The starting design is a 64-residue minibinder that rests two of its helices against a cysteine hydrolase from an unclassified Rhodococcus. All structures and changes in binding described here are computed, and none has been checked by experiment.

Target sequence: MKAEISAPIGALLLMDLQNCILSGISNSDELLSVAESLKITAHENTLETIYVRVAFDESDYRKVPAENKAFWPIAQNRALGSMSADSAIAERISPESGDQLIITKTRCSAFSGTHLLEHLRSHGLRLLLISGASTSGVVLSTSREAADLDFKVAVVSDACGDFDSKIHQTLVEDVLPLHLDVITANEVSRYVENYRDTLDLEGPPSSQLAPKEQTGPRS

Starting binder: MTLEELLKDPDVQKKRKFFMEKMKKKGKGEPGEFEEFLKKFLEENPDISLSELFQSIFVYVASP

Here is the predicted structure of the unmutated complex.
């Protein structure tokens, strides 16, 4: 029998955890172990899981202008092709068939040129747990933008990694905490519980109010 | 940063392994190919940051 569930207040973003990207990260096996556990923890805390991947088809490559320093070489060299096994999400954390959102993007931020913001707003998702690779790429861009969009944002630092471990450390210790929360995977359940309690006491902001559903438990 | 210093970096060594494995799947991956790539890249980009180098390695490997 399916148990009655409460509406999700947020989402876990698993970003760009793709075979080619992970192969360039020293601690990728440890990162994936944390991400596997984090996926379970997010489900247990009634968070929606959203996958993000960076991948290009031919029309996507043609849209990259020379001014875009990071993506111009990708387009010129046809890197990260959407049909390449190198671009596949790592099998250990792959989406289960048919029941999870996958956002495909062609820039750093998960918001850039995608339906992510529309999805989050229309589903009343206010909390974002950020994980993925690289810390200086998709993680930095997405988490900072999400904070600027007034989401409650936490970067799960042990579920993030970078091609340069010193850059990763600097970002999670010195830069990101100025703008958002940085936590570890083992802190997630308490973090989500505390935020949910805050919402129950304060009520939602009027500018982001979503219609209440009558299907959840009352407590 | 010198070629010798780069080859001692643990993150660079992980990328060497990745580079060689992917290049072998493409019918390439001759011994020394990564070191030759690094040498050429550093000669053409003497002021490159480590992060920019790592991104360039990624682009090279992620290409068909």
């Amino acid at each position: 029998m399916k148990a009655e569930i409460s509406a999700p207040i947020g989402a876990l973003l698993l970003m760009d955890l793709q075979n080619c990207i992970l192969s360039g990260i020293s601690n990728s096996d440890e990162l994936l172990s944390v991400a596997e556990s984090l996926k379970i923890t997010a489900h247990e805390n009634t968070l929606e899981t959203i996958y993000v991947r960076v991948a290009f088809d031919e029309s996507d490559y043609r849209k990259v202008p020379a001014e875009n320093k990071a993506f111009w070489p990708i387009a010129q060299n046809r890197a990260l092709g959407s049909m390449s096994a190198d671009s596949a999400i790592a099998e250990r954390i792959s989406p289960e068939s048919g029941d999870q959102l996958i956002i495909t993007k062609t820039r750093c931020s998960a918001f850039s040129g995608t339906h992510l913001l529309e999805h989050l707003r229309s589903h009343g998702l206010r909390l974002l747990l950020i994980s993925g690779a690289s810390t200086s790429g998709v993680v930095l861009s997405t988490s900072r933008e999400a904070a600027d969009l007034d989401f409650k944002v936490a970067v799960v630092s042990d579920a993030c990694g970078d091609f340069d471990s010193k850059i990763h450390q600097t970002l999670v210790e010195d830069v990101l905490p100025l703008h958002l929360d940085v936590i570890t995977a083992n802190e997630v359940s308490r973090y989500v519980e505390n935020y949910r309690d805050t919402l129950d006491l304060e009520g939602p902001p009027s500018s982001q109010l979503a219609p209440k559903e009558q299907t959840g438990p009352r407590s | 940063m010198t070629l010798e210093e780069l080859l001692k970096d643990p993150d660079v060594q992980k990328k060497r392994k990745f580079f060689m494995e992917k290049m072998k799947k493409k019918g390439k991956g001759e011994p020394g190919e990564f070191e030759e790539f690094l040498k050429k890249f550093l000669e053409e980009n003497p002021d490159i940051s480590l992060s920019e180098l790592f991104q360039s390695i990624f682009v090279y490997v992620a290409s068909p």

The binder's second helix makes mostly polar contacts: Lys14 and Lys15 hydrogen-bond to the target's backbone and Lys22 pairs with target Asp86, while Phe18 lies against target Ser23. The fourth helix is more hydrophobic, setting Phe54 against target Phe163 and Asp164, Phe58 among target Cys20, Ile21, Leu80 and Phe163, and Val59 against target Pro73, Ile74 and Asn77. This design is the first running best, and each mutant is made from the running best of the moment.

## Mutant 1: K14N and P64E

Binder Lys14 hydrogen-bonds to the backbone of target Ile25 and Ser26, and the terminal Pro64 rests on target Arg78. The binder bearing K14N and P64E is predicted to perform like the running best, which stays in place. Asn14 still touches Ser26 but loses the hydrogen bonds, and Glu64 only grazes target Asn77. Either the lost contacts matter little, or a new salt bridge from binder Asp9 to target Lys166 compensates.

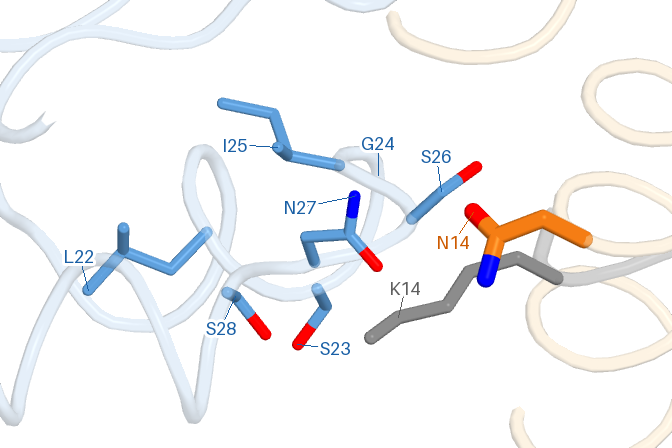
K14N beside target residues Leu22 to Ser28, with the old side chain in gray, the new one in orange and the target in blue. Only one of the repeated predictions is pictured each time, with dashes for its possible hydrogen bonds; the description keeps to bonds found in a majority of the models.

## Mutant 2: F18Y and F58Y

F18Y and F58Y add a hydroxyl to two binder rings, one against target Ser23 and the other among target Cys20, Ile21, Leu80 and Phe163. The predicted consequence is that binding worsens. The mutant cannot be placed reliably, so its contacts are unknown. Burying a hydroxyl among the hydrophobic neighbours of position 58 may be costly, but neither mutation is isolated.

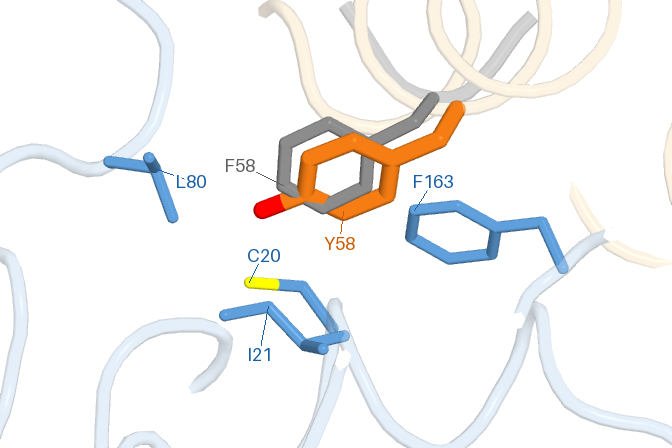
F58Y with target Cys20, Ile21, Leu80 and Phe163.

## Mutant 3: F58A and A62Y

Binder Phe58 fills that same hydrophobic patch, and Ala62, a turn further on, touches target Ala79. With F58A and A62Y, the modelled complex seems more loosely bound. No dependable arrangement emerges. Removing the ring could leave a cavity, and tyrosine could be too large for the space that alanine occupies.

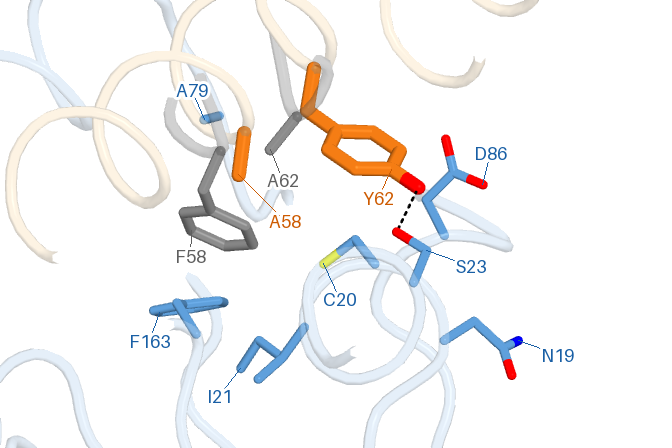
A62Y and F58A amid target residues including Cys20, Ile21, Ala79 and Phe163.

## Mutant 4: K15L and S63L

Binder Lys15 hydrogen-bonds to the backbone of target Gly24 and Phe163, and binder Ser63 to that of target Asn77. The binder bearing K15L and S63L is predicted to underperform the running best. Its position is uncertain, but a leucine side chain cannot donate hydrogen bonds, so both mutations probably deprive the target's backbone of a partner.

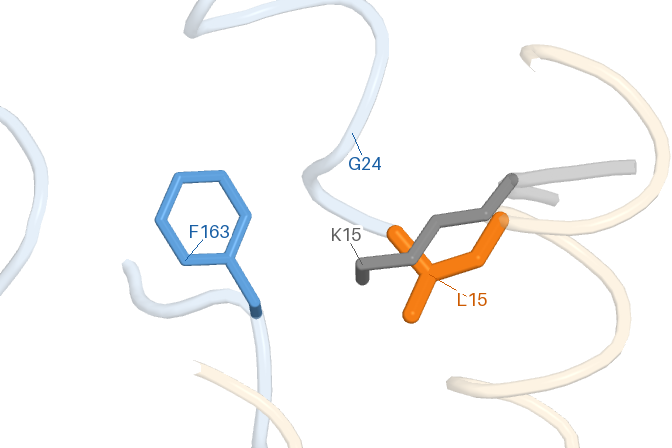
K15L with target Gly24 and Phe163.

## Mutant 5: K22F

K22F replaces the binder lysine that forms a salt bridge with target Asp86. Predicted binding improves greatly, and this mutant becomes the running best. Phe22 lies against target Asn19, Cys20, Ser23 and Asp86, while binder Lys26 takes over the salt bridge. Binder Phe18 shifts from target Ser23 to Ser26, and binder Ser63 releases target Asn77. The ring appears to cover more surface than lysine without costing the interface its charge pair.

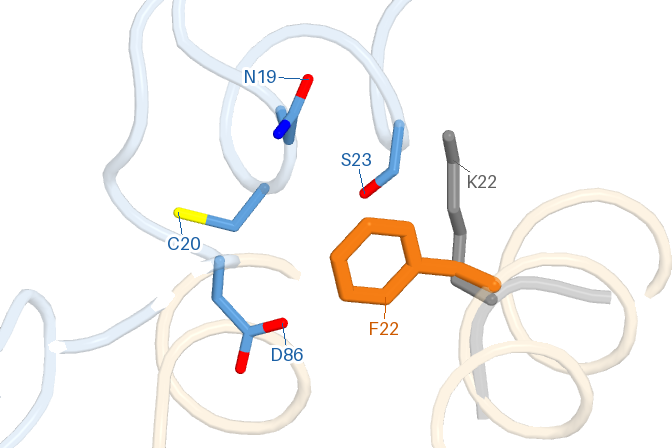
K22F with target Asn19, Cys20, Ser23 and Asp86, the old binder superimposed on the new pose.

## Mutant 6: F54L and P64E

Binder Phe54 lies against target Phe163 and Asp164, and Pro64 against target Arg78. With F54L and P64E, the modelled complex seems far more loosely bound. Leu54 keeps the same neighbours and Glu64 makes only glancing contact, while binder Lys15 loses its hydrogen bond to Phe163. Since P64E is tolerated in mutant 1, suspicion falls on the loss of the ring at position 54, although the backgrounds differ.

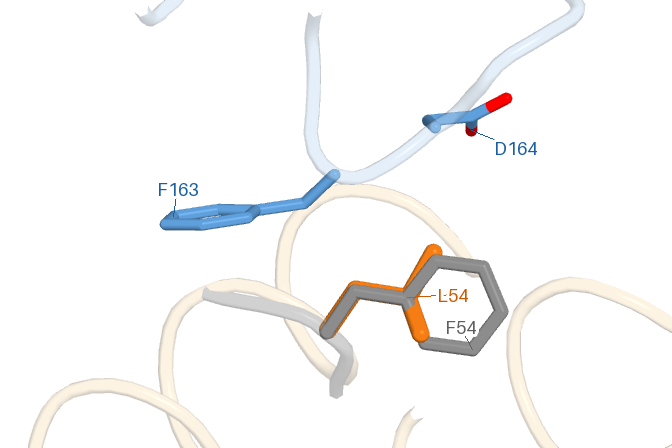
F54L with target Phe163 and Asp164.

## Mutant 7: K15N and P64Y

Binder Lys15 bridges the backbone of target Gly24 and Phe163, and Pro64 meets target Arg78. The binder bearing K15N and P64Y is predicted to fall far short of the running best. It has no reliable placement. Asparagine may be too short to span the two target segments, though the bulky terminal tyrosine could also contribute.

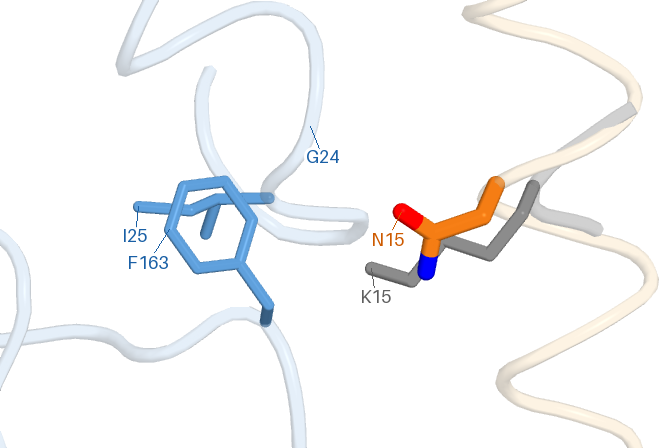
K15N with target Gly24, Ile25 and Phe163.

## Mutant 8: K26R

K26R alters the binder lysine that now leans on target Asp86 and pairs with its charge. The computed consequence is that binding worsens. Arg26 keeps both interactions, but binder Phe22 loses touch with target Asn19. The broader guanidinium group may disturb the neighbouring ring, although so small a change in contacts explains the result only partly.

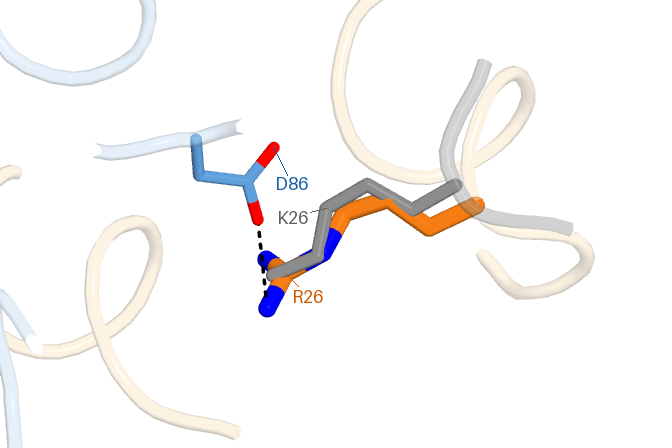
K26R with target Asp86.

## Mutant 9: K15L and K26R

Binder Lys15 holds the backbone of target Gly24 and Phe163, and Lys26 pairs with target Asp86. With K15L and K26R, the predicted complex seems much more loosely bound. Leu15 touches Phe163 but makes neither hydrogen bond, Arg26 keeps the salt bridge, and binder Ser51 loses a hydrogen bond to target Asp164. The drop exceeds that of K26R alone, suggesting that hydrophobic contact cannot replace the amine of Lys15.

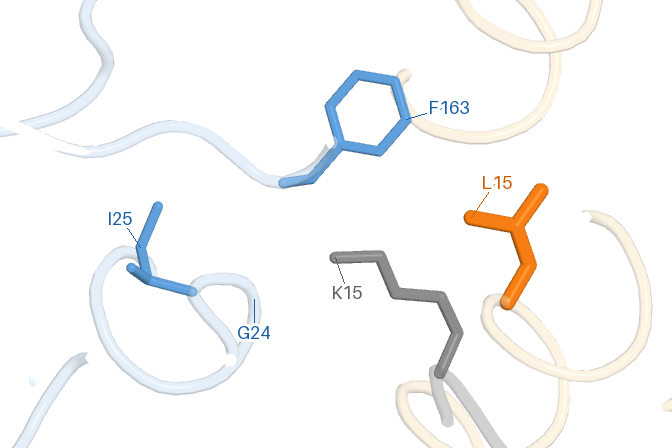
K15L with target Gly24, Ile25 and Phe163.

## Mutant 10: D11E and F18K

Binder Asp11 has no lasting contact with the target, and Phe18 rests on target Ser26. The binder bearing D11E and F18K is predicted to outperform the running best and takes its place, with K22F retained. Lys18 runs along target Ser23, Ile25 and Ser26, hydrogen-bonding to the Ile25 backbone and to target Ser28, whereas Glu11 only brushes target Ser26 and Ser165. Lysine plausibly suits this polar stretch better than a ring does, but the two mutations are not tested separately.

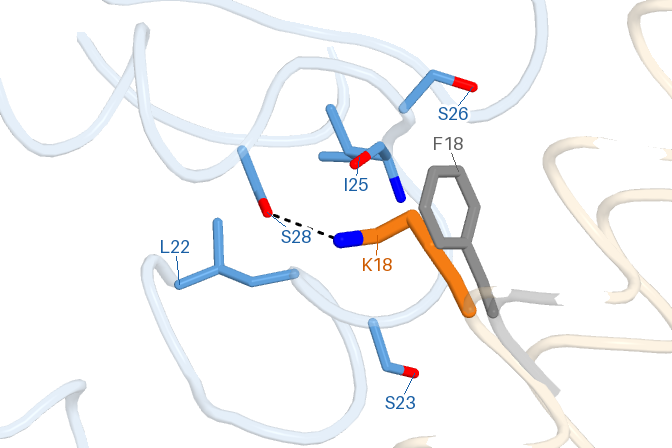
F18K with target Leu22, Ser23, Ile25, Ser26 and Ser28.

## Mutant 11: K18F and V59F

K18F removes the binder lysine bonded to target Ile25 and Ser28, and V59F enlarges the valine set against target Pro73, Ile74 and Asn77. Predicted binding worsens sharply. The new contacts cannot be assigned with confidence. The reversion presumably forfeits the hydrogen bonds, and a ring at position 59 may crowd the target helix.

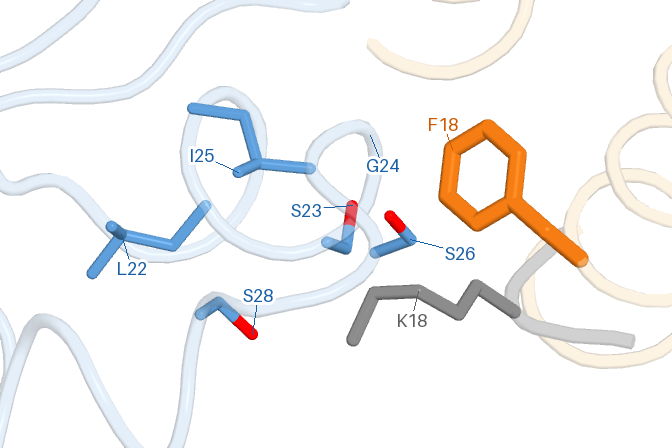
K18F with target residues Leu22 to Ser26 and Ser28.

## Mutant 12: V61L and P64I

Binder Val61 lightly touches target Cys20, Ser23 and Asp86, and Pro64 lies on target Arg78. With V61L and P64I, the modelled complex seems far more loosely bound. The mutant finds no well-defined position, and the modest contacts of the original residues do not explain so large a loss.

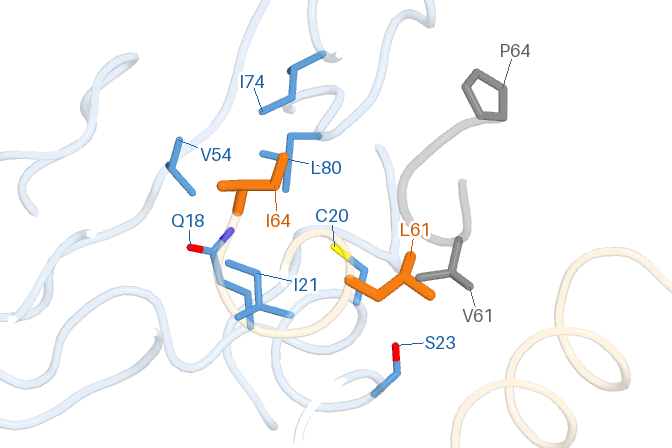
P64I and V61L, superimposed on the earlier pose, with target residues including Cys20, Ile21, Ser23, Ile74 and Leu80.

## Mutant 13: K14A

In the running best, binder Lys14 only skims target Ser26. The binder bearing K14A is predicted to perform about equally well, and the mutation is not carried forward. Ala14 keeps the same faint contact, while binder Glu11 gains hydrogen bonds to target Ser165 but approaches the like charge of target Asp164. As in mutant 1, this lysine appears dispensable.

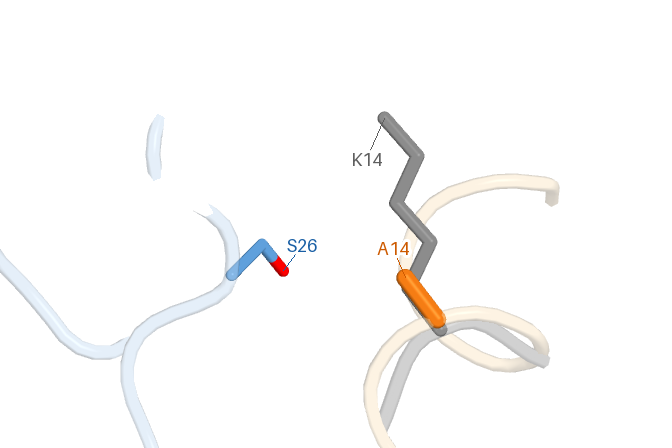
K14A with target Ser26.

## Mutant 14: F41Q and F54Y

F41Q changes a residue of the binder's third helix that makes no stable contact with the target, and F54Y adds a hydroxyl to the ring against target Phe163 and Asp164. Predicted binding improves, and both mutations enter the running best. Gln41 remains out of contact, and Tyr54 keeps the same partners. Tyrosine may suit a site that is half aromatic and half charged, but no new contact accounts for the gain, and F41Q could contribute indirectly.

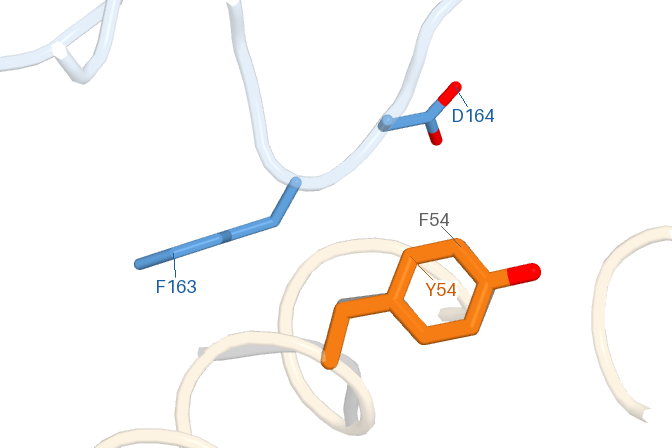
F54Y with target Phe163 and Asp164.

## Mutant 15: K15Q and F22Q

Binder Lys15 links target Gly24 and Phe163, and Phe22 covers target Asn19, Cys20, Ser23 and Asp86. With K15Q and F22Q, the computed complex seems much more loosely bound. Gln15 bonds only to Gly24 and Gln22 touches only Ser23, while binder Lys18, Lys26 and Ala62 also lose some packing. Glutamine seems to do only part of the job at each site, though the loss cannot be apportioned.

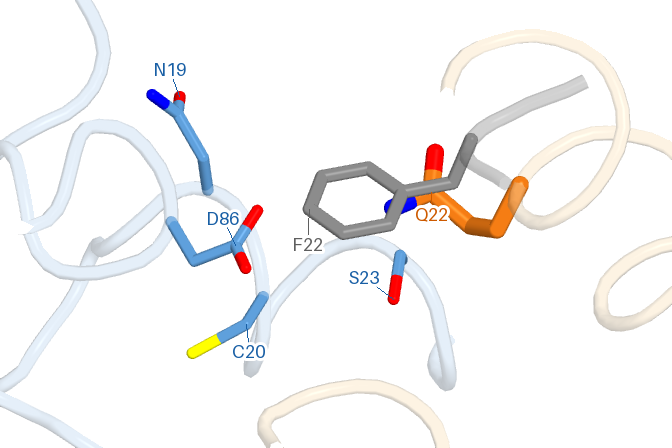
F22Q with target Asn19, Cys20, Ser23 and Asp86.

## Mutant 16: E11Y and K14Y

Binder Glu11 now hydrogen-bonds to target Ser26, and Lys14 rests against the same residue. The binder bearing E11Y and K14Y is predicted to underperform the running best. Tyr11 bonds to the backbone of target Phe163 and Ser165, and Tyr14 to that of Ser26, yet binder Lys18 loses its packing along target Ser23, Ile25 and Ser26. The two rings may gain their hydrogen bonds at the expense of the helix's close fit.

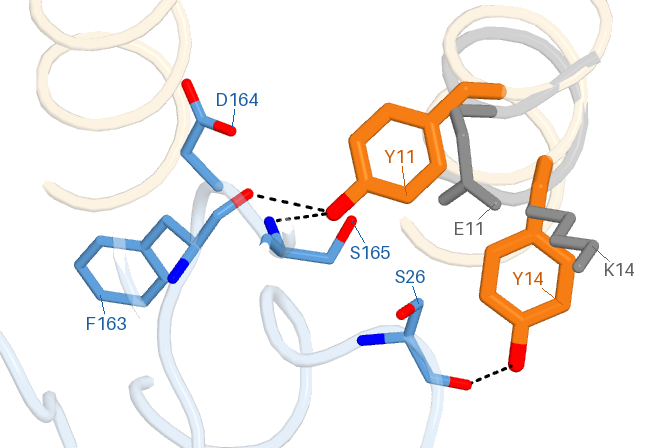
E11Y and K14Y with target Ser26, Phe163, Asp164 and Ser165.

## Mutant 17: F22I and V61M

F22I replaces the binder ring covering target Asn19, Cys20, Ser23 and Asp86, and V61M lengthens a valine at the fringe of that patch. The predicted consequence is weaker binding. Ile22 reaches only Ser23, Met61 remains marginal, and binder Lys18 loses some packing and its hydrogen bond to target Ser28. Hydrophobicity alone is probably insufficient at position 22, although V61M may share responsibility.

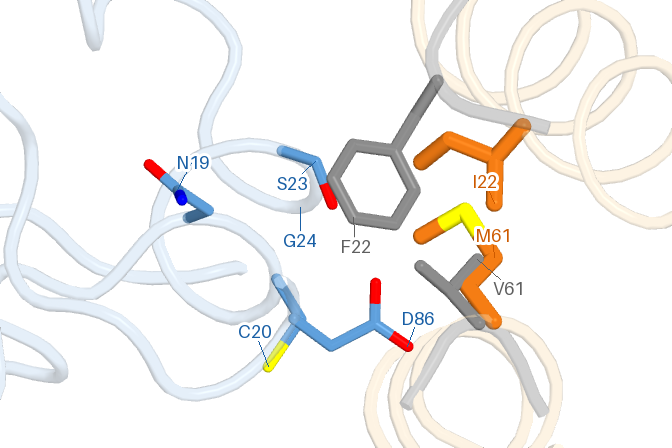
F22I and V61M with target Asn19, Cys20, Ser23, Gly24 and Asp86.

## Mutant 18: E11R and F22Q

Binder Glu11 bonds to target Ser26, and Phe22 spans the patch between target Asn19 and Asp86. With E11R and F22Q, the modelled complex seems far more loosely bound. Arg11 finds no lasting partner, Gln22 touches only target Ser23, and binder Lys18 loses its packing. Both mutants containing F22Q fare very poorly, which points to the missing ring without isolating it.

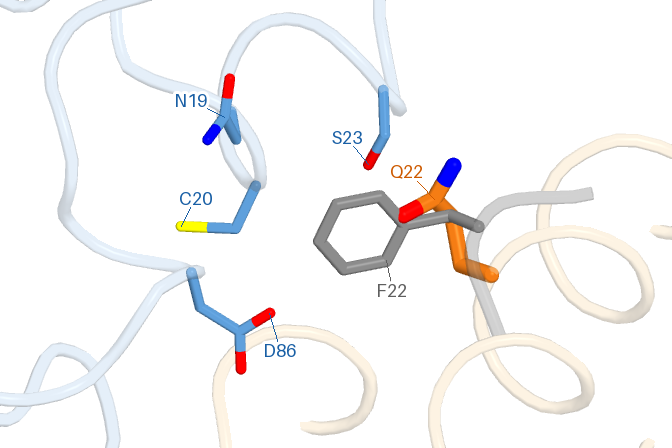
F22Q beside target Asn19, Cys20, Ser23 and Asp86.

## What the target asks of a binder

The best design overall is mutant 14, which carries D11E, F18K, K22F, F41Q and F54Y. It is predicted to bind far better than the starting design, and its interface is modelled with confidence.

Final binder: MTLEELLKDPEVQKKRKKFMEFMKKKGKGEPGEFEEFLKKQLEENPDISLSELYQSIFVYVASP

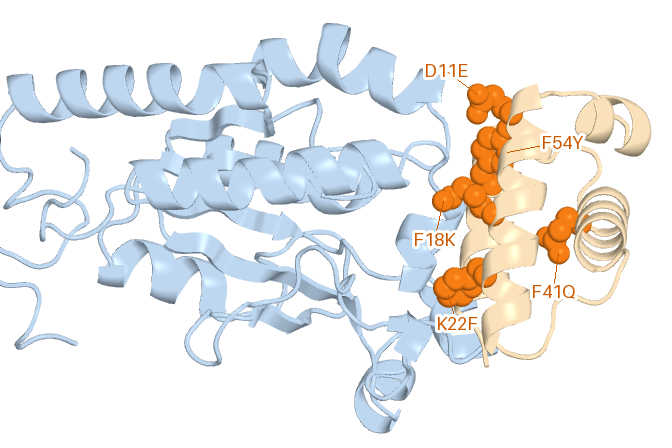
The final complex, with the target in pale blue, the binder in pale orange and the side chains that differ from the start as orange spheres.

On the binder's second helix, the predictions favor one aromatic ring among several lysines. Phe22, over target Asn19, Cys20, Ser23 and Asp86, has the clearest support, because it gives a large predicted gain on its own. Lys15 bridges the backbone of target Gly24 and Phe163, Lys18 follows the target from Ser23 to Ser28, and Lys26 is preferred to arginine opposite target Asp86.

On the fourth helix, they favor an aromatic residue at position 54 against target Phe163 and Asp164, phenylalanine at 58 in the hydrophobic patch, and the compact Val59 and Ala62 alongside. These preferences rest on paired mutations and are less certain.

Binder position 14 tolerates smaller residues, but the predictions argue against shortening Lys15 or making it hydrophobic, and against removing the rings at 22, 54 or 58. More tentatively, they disfavor tyrosines at 11 and 14 together, and extra bulk at 59, 61 or 62.